The target, a sulfurtransferase TusA family protein from an unclassified Thiobacillus, has the sequence: MEKKIIDARNSFCPGPLMELIAGMKAAAVGDELEVLSTEKGSASDIPEWINKVGHEVIETREEGGVWHIFVRKLK

The starting design, an 83-residue minibinder, is: NNEEEEEEIRRRAERRLRELRRLIRRVEERERKNGKGSEGEISVEMLKDHYRRILDLKKEDPITALFAVRILIRKAREYLRNN

Modelled complex:
Amino acid sequence: MEKKIIDARNSFCPGPLMELIAGMKAAAVGDELEVLSTEKGSASDIPEWINKVGHEVIETREEGGVWHIFVRKLK
Amino acid sequence: NNEEEEEEIRRRAERRLRELRRLIRRVEERERKNGKGSEGEISVEMLKDHYRRILDLKKEDPITALFAVRILIRKAREYLRNN
């Protein structure tokens, strides 16, 4: 199990999701990924996508205008 | 079964991609008339780049492609409303 950070703070929607998609493709089952985004839409779009494709949303929080979305690859 | 569901989702993604292609043409025309939007707004080049990536993604992951194209359509429509 690895923990990876996807820094998408300079990316506009759907860029943060697209970077996560690429990161998930490269990740191993059980890996945890953290997405950093300044796009408010990421906080709803990413969890929705994660649930739809059968992965896990660990946590979503906002700190200083940056959204932190924690996910785990399940398959 | 999963193959039928996946193929139906692929067809939906294809329809949405055709819609997005039309919206990109409209955004492109608006950009030519009014100039590029502010740094915080999506551009024609970003739309075209994401469109191409979604076309490739549709081949192996139509669920994700359908999800992504819907988001991109939303952003393109927001641009047209605001510009």

The target's site combines loop residues (Arg9 to Pro14, Thr38, Glu39) with helical ones, including Leu17, Met18, Glu19, Ile21, Asp45, Glu48, Trp49 and Lys52. The binder faces it with helices 2 and 3 and a loop. All structures and outcomes here are model predictions; none comes from experiment. Each step makes substitutions in the template, the best binder so far, and is compared with it.

With budget only for predicted gains in binding, does Leu57Ala/Thr64Val qualify?

Result: It doesn't; predicted binding falls sharply. In the template, Leu57 (helix 2) and Thr64 (helix 3) both touch target Ile21, and Thr64 hydrogen-bonds to target Trp49. The variant cannot be placed reliably, perhaps because it gives up both nonpolar bulk and a hydroxyl.

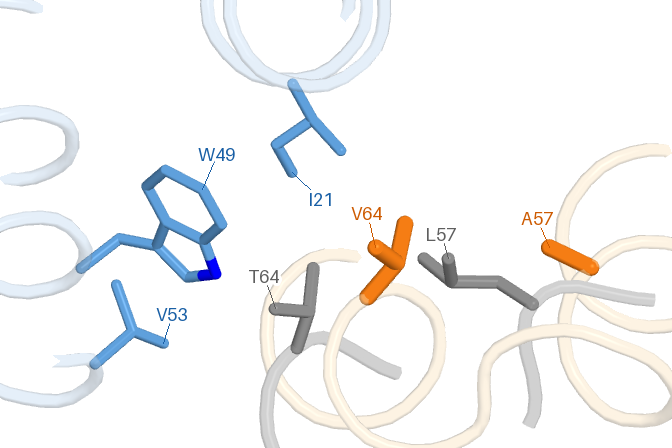
Leu57Ala/Thr64Val near target Ile21, Trp49 and Val53, with old side chains gray, new ones orange and target residues blue. Here and below, any dashes link polar atoms that lie close in one sampled model; the text follows the consensus of the predictions, so the two can differ.

Is Thr64Val alone likely to improve, impair or maintain binding?

Result: It likely impairs it. Valine has threonine's shape and still meets target Ile21 and Trp49, but cannot form the hydrogen bond, which probably helps seat the helix. The milder loss suggests that Leu57Ala added damage in the previous step.

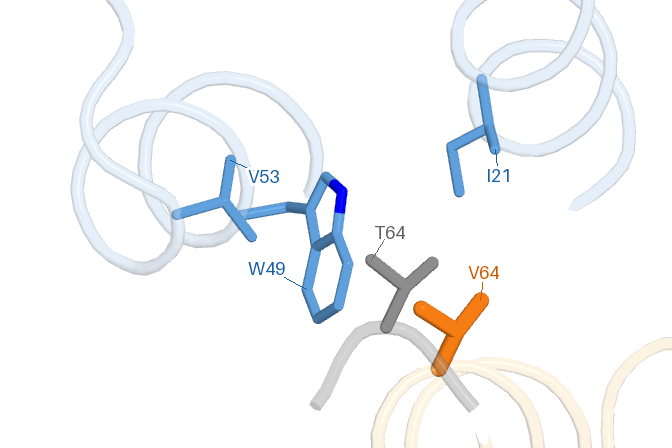
Thr64Val beside target Ile21, Trp49 and Val53.

Is Ile42Met predicted to be favourable or unfavourable for binding?

Result: Favourable, by prediction, and it enters the template. This loop residue goes from grazing target Cys13 to grazing target Phe12, too little contact to explain the gain.

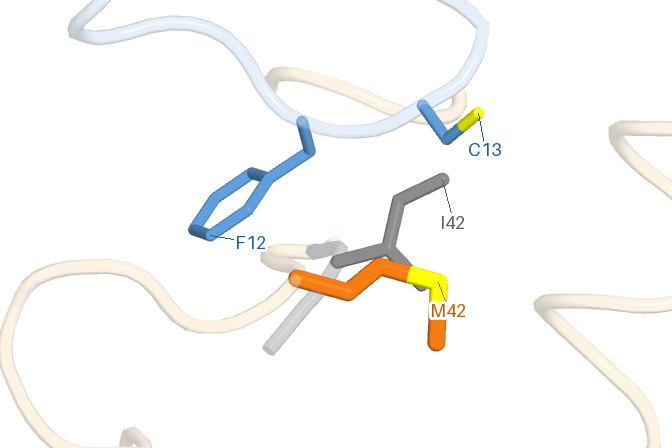
Ile42Met near target Phe12 and Cys13.

Can Phe67Tyr be ordered without expecting to lose binding?

Result: No, binding likely drops steeply. Phe67, on helix 3, lies against target Leu17, Asp45, Glu48 and Trp49. Tyrosine leaves the first two and picks up target Lys52, suggesting that its hydroxyl fits poorly in this partly nonpolar recess.

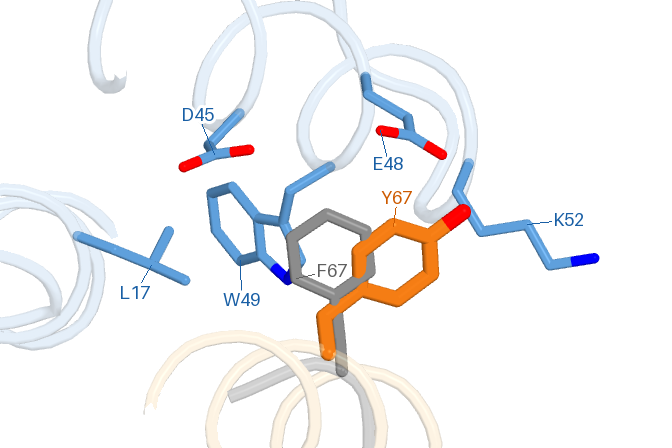
Phe67Tyr among target Leu17, Asp45, Glu48, Trp49 and Lys52.

Is Glu41Lys/Arg74His expected to increase affinity?

Result: Yes, an increase is expected, and both are kept. Glu41 only brushes target Phe12, whereas lysine rests on it, hydrogen-bonds to target Thr38 and forms a salt bridge with target Glu39. On helix 3, His74 gives up arginine's salt bridge to target Asp45. The charge reversal plausibly outweighs that loss, though neither substitution is tested alone.

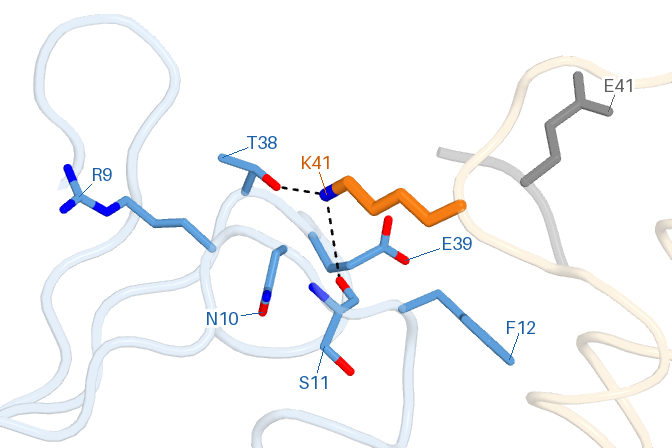
Glu41Lys near target Phe12, Thr38 and Glu39.

Would you expect Leu47Met/Ile71Thr to loosen the binder's hold?

Result: Yes, the modelled hold loosens. Position 47, on helix 2, touches target Phe12 either way. On helix 3, Thr71 retains target Cys13 and Pro14 but loses isoleucine's reach to target Asp45. Its smaller, more polar side chain is the likelier cause.

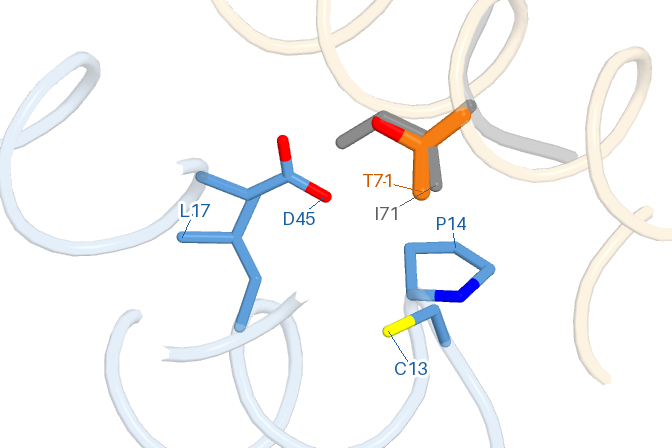
Ile71Thr beside target Cys13, Pro14, Leu17 and Asp45.

Does Arg53Glu/Ile71Pro earn a place in a budget reserved for predicted gains?

Result: It doesn't; computed binding is far weaker. On helix 2, Glu53 still touches target Met18 but replaces a salt bridge to target Glu19 with a like charge. Pro71 keeps only target Pro14 and may distort helix 3. Either could be responsible.

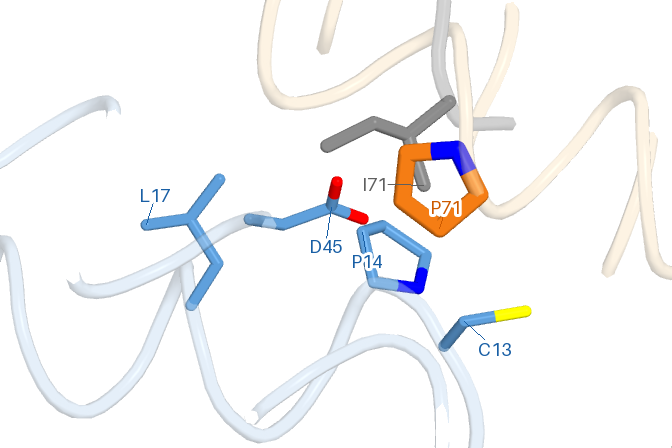
Ile71Pro beside target Cys13, Pro14, Leu17 and Asp45.

Estimate whether His50Phe/Phe67Trp improves, impairs or maintains binding.

Result: It likely impairs it. On helix 2, Phe50 adds target Pro14 and Gly15 to histidine's partners, Phe12 and Met18. Trp67, however, loses target Leu17, Asp45 and Trp49, as though too bulky for the recess.

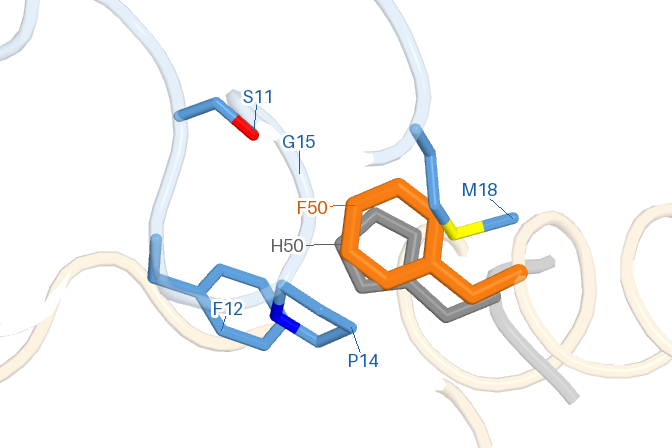
His50Phe against target Phe12, Pro14, Gly15 and Met18.

State whether Ile54Phe looks favourable or unfavourable for binding.

Result: It is predicted to be strongly unfavourable. Both residues touch target Met18 from helix 2, but the ring may crowd the interface: the binder's His50, Arg53 and Ile71 lose contacts with target Phe12, Glu19 and Cys13, respectively.

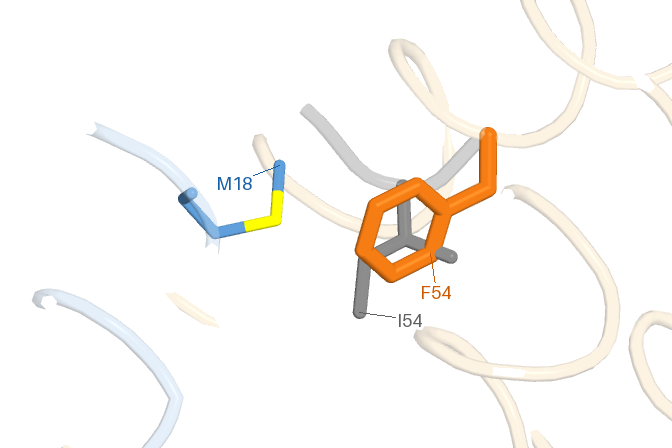
Ile54Phe beside target Met18.

Can His50Phe/Lys75Thr be ordered without a predicted loss of binding?

Result: Yes, binding is expected to improve, and both join the template. Phe50 again spreads over target Phe12, Pro14, Gly15 and Met18, a nonpolar patch suited to its ring. On helix 3, Thr75 trades lysine's salt bridge with target Glu39 for contact with target Phe12 and a hydrogen bond to the target's Cys13 backbone. The credit cannot be divided, but Trp67 now looks like the earlier liability.

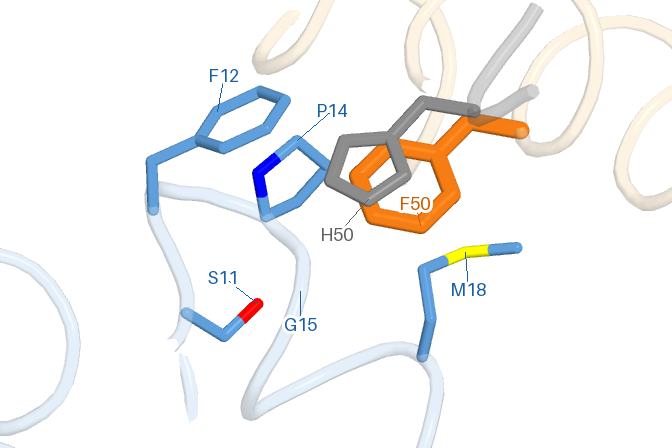
His50Phe with target Ser11, Phe12, Pro14, Gly15 and Met18.

Is Lys41Tyr/Ile71Ala expected to raise affinity?

Result: No; a decrease is expected. Lys41 only skims the target in this template's model, while tyrosine rests on target Phe12 and hydrogen-bonds to target Glu39. Ala71, though, loses target Cys13 and Asp45, and the binder's Arg53, Ile54 and Leu57 lose contacts too. Shrinking position 71 may let the binder shift.

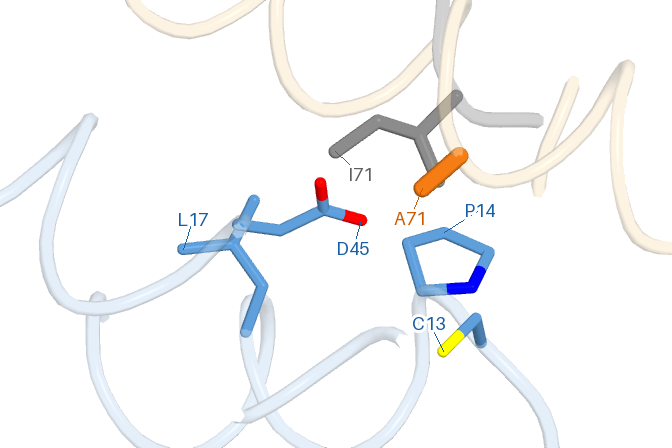
Ile71Ala near target Cys13, Pro14, Leu17 and Asp45.

Would you expect Ile71Leu/Leu72Gly to weaken the binder's grip?

Result: Yes, the predicted grip is much weaker. Leu71 keeps isoleucine's partners and adds target Leu17, but Gly72 no longer covers target Pro14, and the same helix 2 contacts disappear. Glycine is the likelier culprit, since it removes nonpolar surface and tends to destabilise helices.

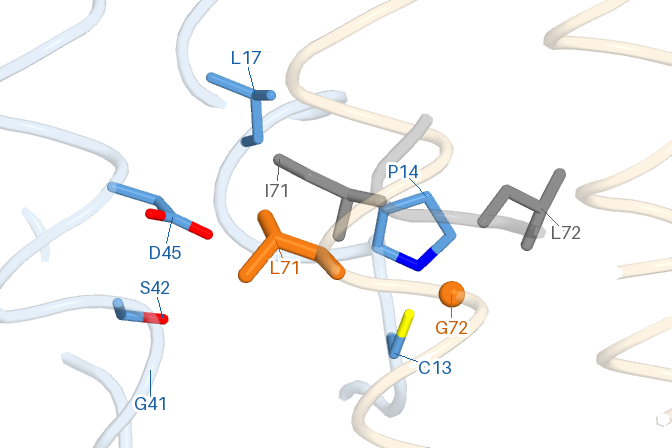
Ile71Leu/Leu72Gly near target Cys13, Pro14, Leu17 and Asp45.

If only predicted improvements are affordable, does Leu55Glu/Ile71Ala qualify?

Result: It doesn't; predicted binding goes down. Position 55, on helix 2, has no lasting target contact before or after. Ala71 again holds only target Pro14, so suspicion falls on the missing isoleucine bulk.

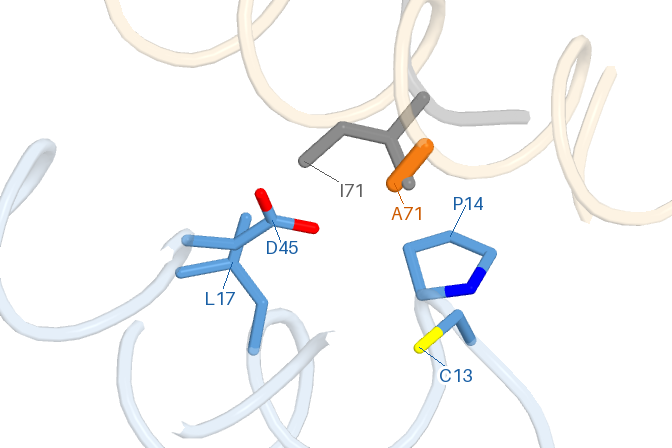
Ile71Ala with target Cys13, Pro14, Leu17 and Asp45.

Is Phe50Tyr/Ile71Ala likely to improve, impair or maintain binding?

Result: It likely impairs it. Tyr50 preserves phenylalanine's contacts, while Ala71 again loses reach. Every Ile71Ala variant also loses the helix 2 contacts with target Glu19 and Ile21 and that of Ile54 with target Met18, which points to the shared substitution.

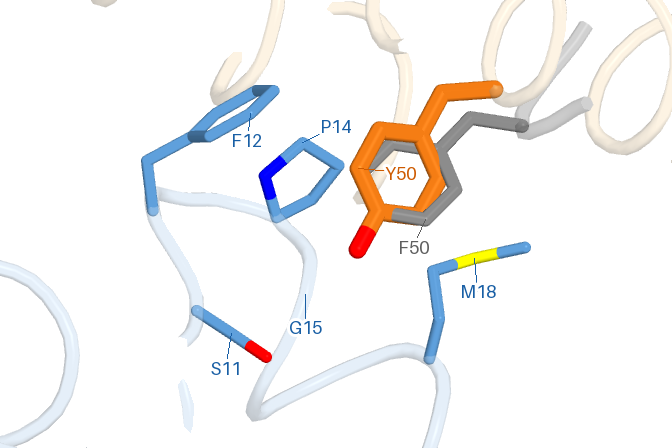
Phe50Tyr against target Phe12, Pro14, Gly15 and Met18.

Does Phe67Gln/Leu72Val look favourable or unfavourable for binding?

Result: Strongly unfavourable, by prediction. Val72 still touches target Pro14, but Gln67 retains only target Trp49 of the ring's partners. A polar amide probably fills this recess poorly, although valine, a weaker helix former, may contribute.

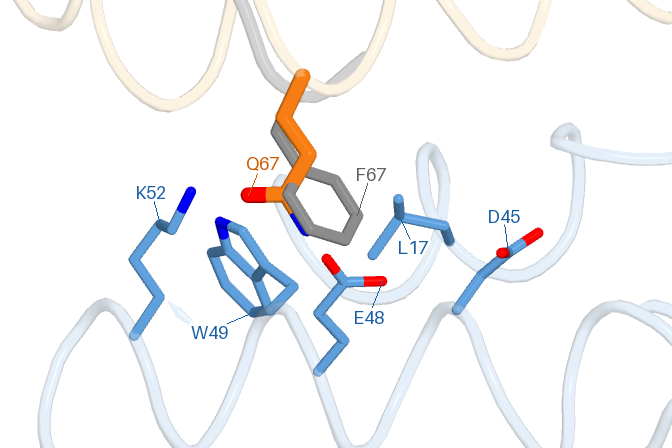
Phe67Gln among target Leu17, Asp45, Glu48, Trp49 and Lys52.

Can Lys41Leu/Phe67Met be ordered without expecting weaker binding?

Result: Yes, predicted binding holds about steady, and the template stays. Leu41 settles on target Phe12, while Met67 keeps target Glu48, Trp49 and Lys52. Methionine loses target Leu17 and Asp45 just as tyrosine did, so those losses alone need not be costly. Its flexible, nonpolar chain may be tolerated, or Leu41 may compensate.

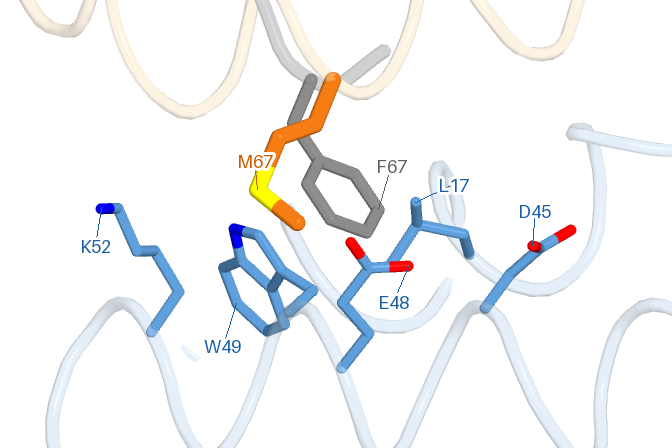
Phe67Met among target Leu17, Asp45, Glu48, Trp49 and Lys52.

Is Ala68Ser/Leu72Pro expected to increase affinity?

Result: No; a large decrease is expected. In the template, Ala68 grazes target Pro14 and Met18, and Leu72 covers that same Pro14. The variant yields no dependable binding arrangement, plausibly because proline disrupts helix 3; serine's part is unknown.

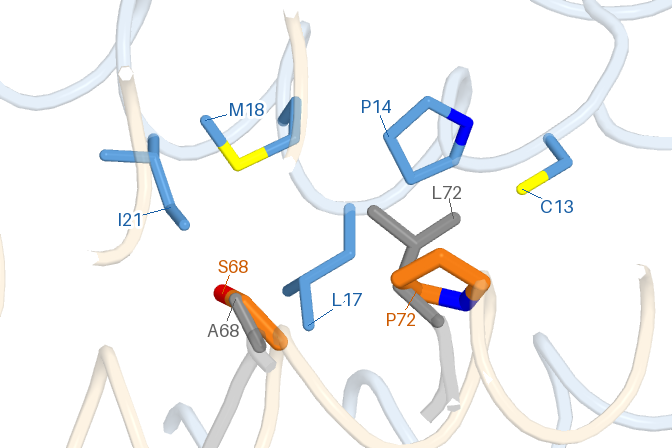
Ala68Ser/Leu72Pro near target Cys13, Pro14, Leu17, Met18 and Ile21.

Would you expect Leu47Ala/Ala76Leu to loosen the binder's hold?

Result: No, the modelled hold tightens, and both are adopted. Leu47 has no persistent target contact in this template, and alanine merely brushes target Phe12. Position 76, on helix 3, stays clear of the target. The contacts leave this gain unexplained.

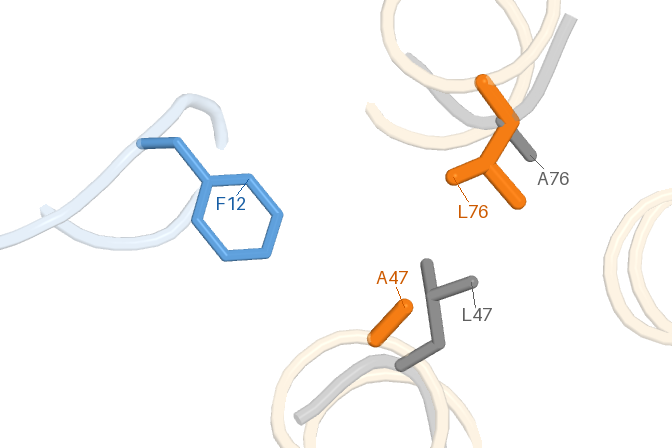
Leu47Ala/Ala76Leu with target Phe12.

The best design carries Glu41Lys/Ile42Met/Leu47Ala/His50Phe/Arg74His/Lys75Thr/Ala76Leu. It is predicted to bind far better than the start, with a confidently modelled interface, and its sequence is: NNEEEEEEIRRRAERRLRELRRLIRRVEERERKNGKGSEGKMSVEMAKDFYRRILDLKKEDPITALFAVRILIHTLREYLRNN

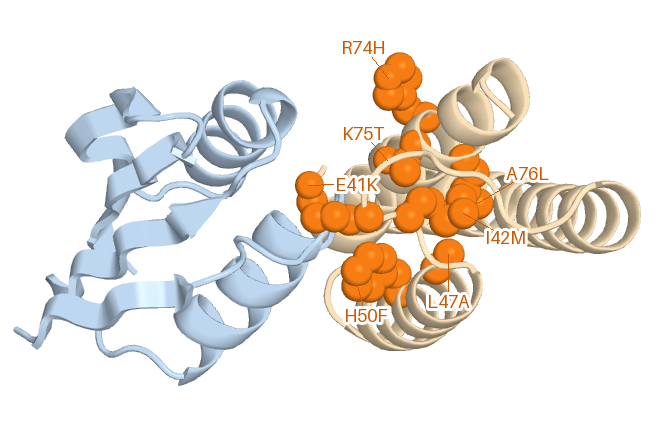
The final complex, with the target pale blue, the binder pale orange and side chains that differ from the start as orange spheres.

The predictions favour a binder that covers the target's Phe12 to Pro14 loop with nonpolar side chains: Met42, Met46, Phe50, Ile71 and Leu72. Along the target's helices, they favour aliphatic Ile54 on Met18, Leu57 on Ile21, and Phe67 beside Leu17 and Trp49, with methionine a possible alternative at 67.

The favoured polar contacts are the binder's Thr64 hydroxyl to target Trp49, Thr75 to the target's Cys13 backbone, and positive Lys41 and Arg53 facing target Glu39 and Glu19. Of these, only Thr64 is tested alone.

The predictions argue against valine at binder position 64, phenylalanine at 54 and tyrosine at 67. From paired substitutions, they also disfavour tryptophan or glutamine at 67, small side chains at 57 or 71, an acid at 53, and proline or glycine where helix 3 meets target Pro14.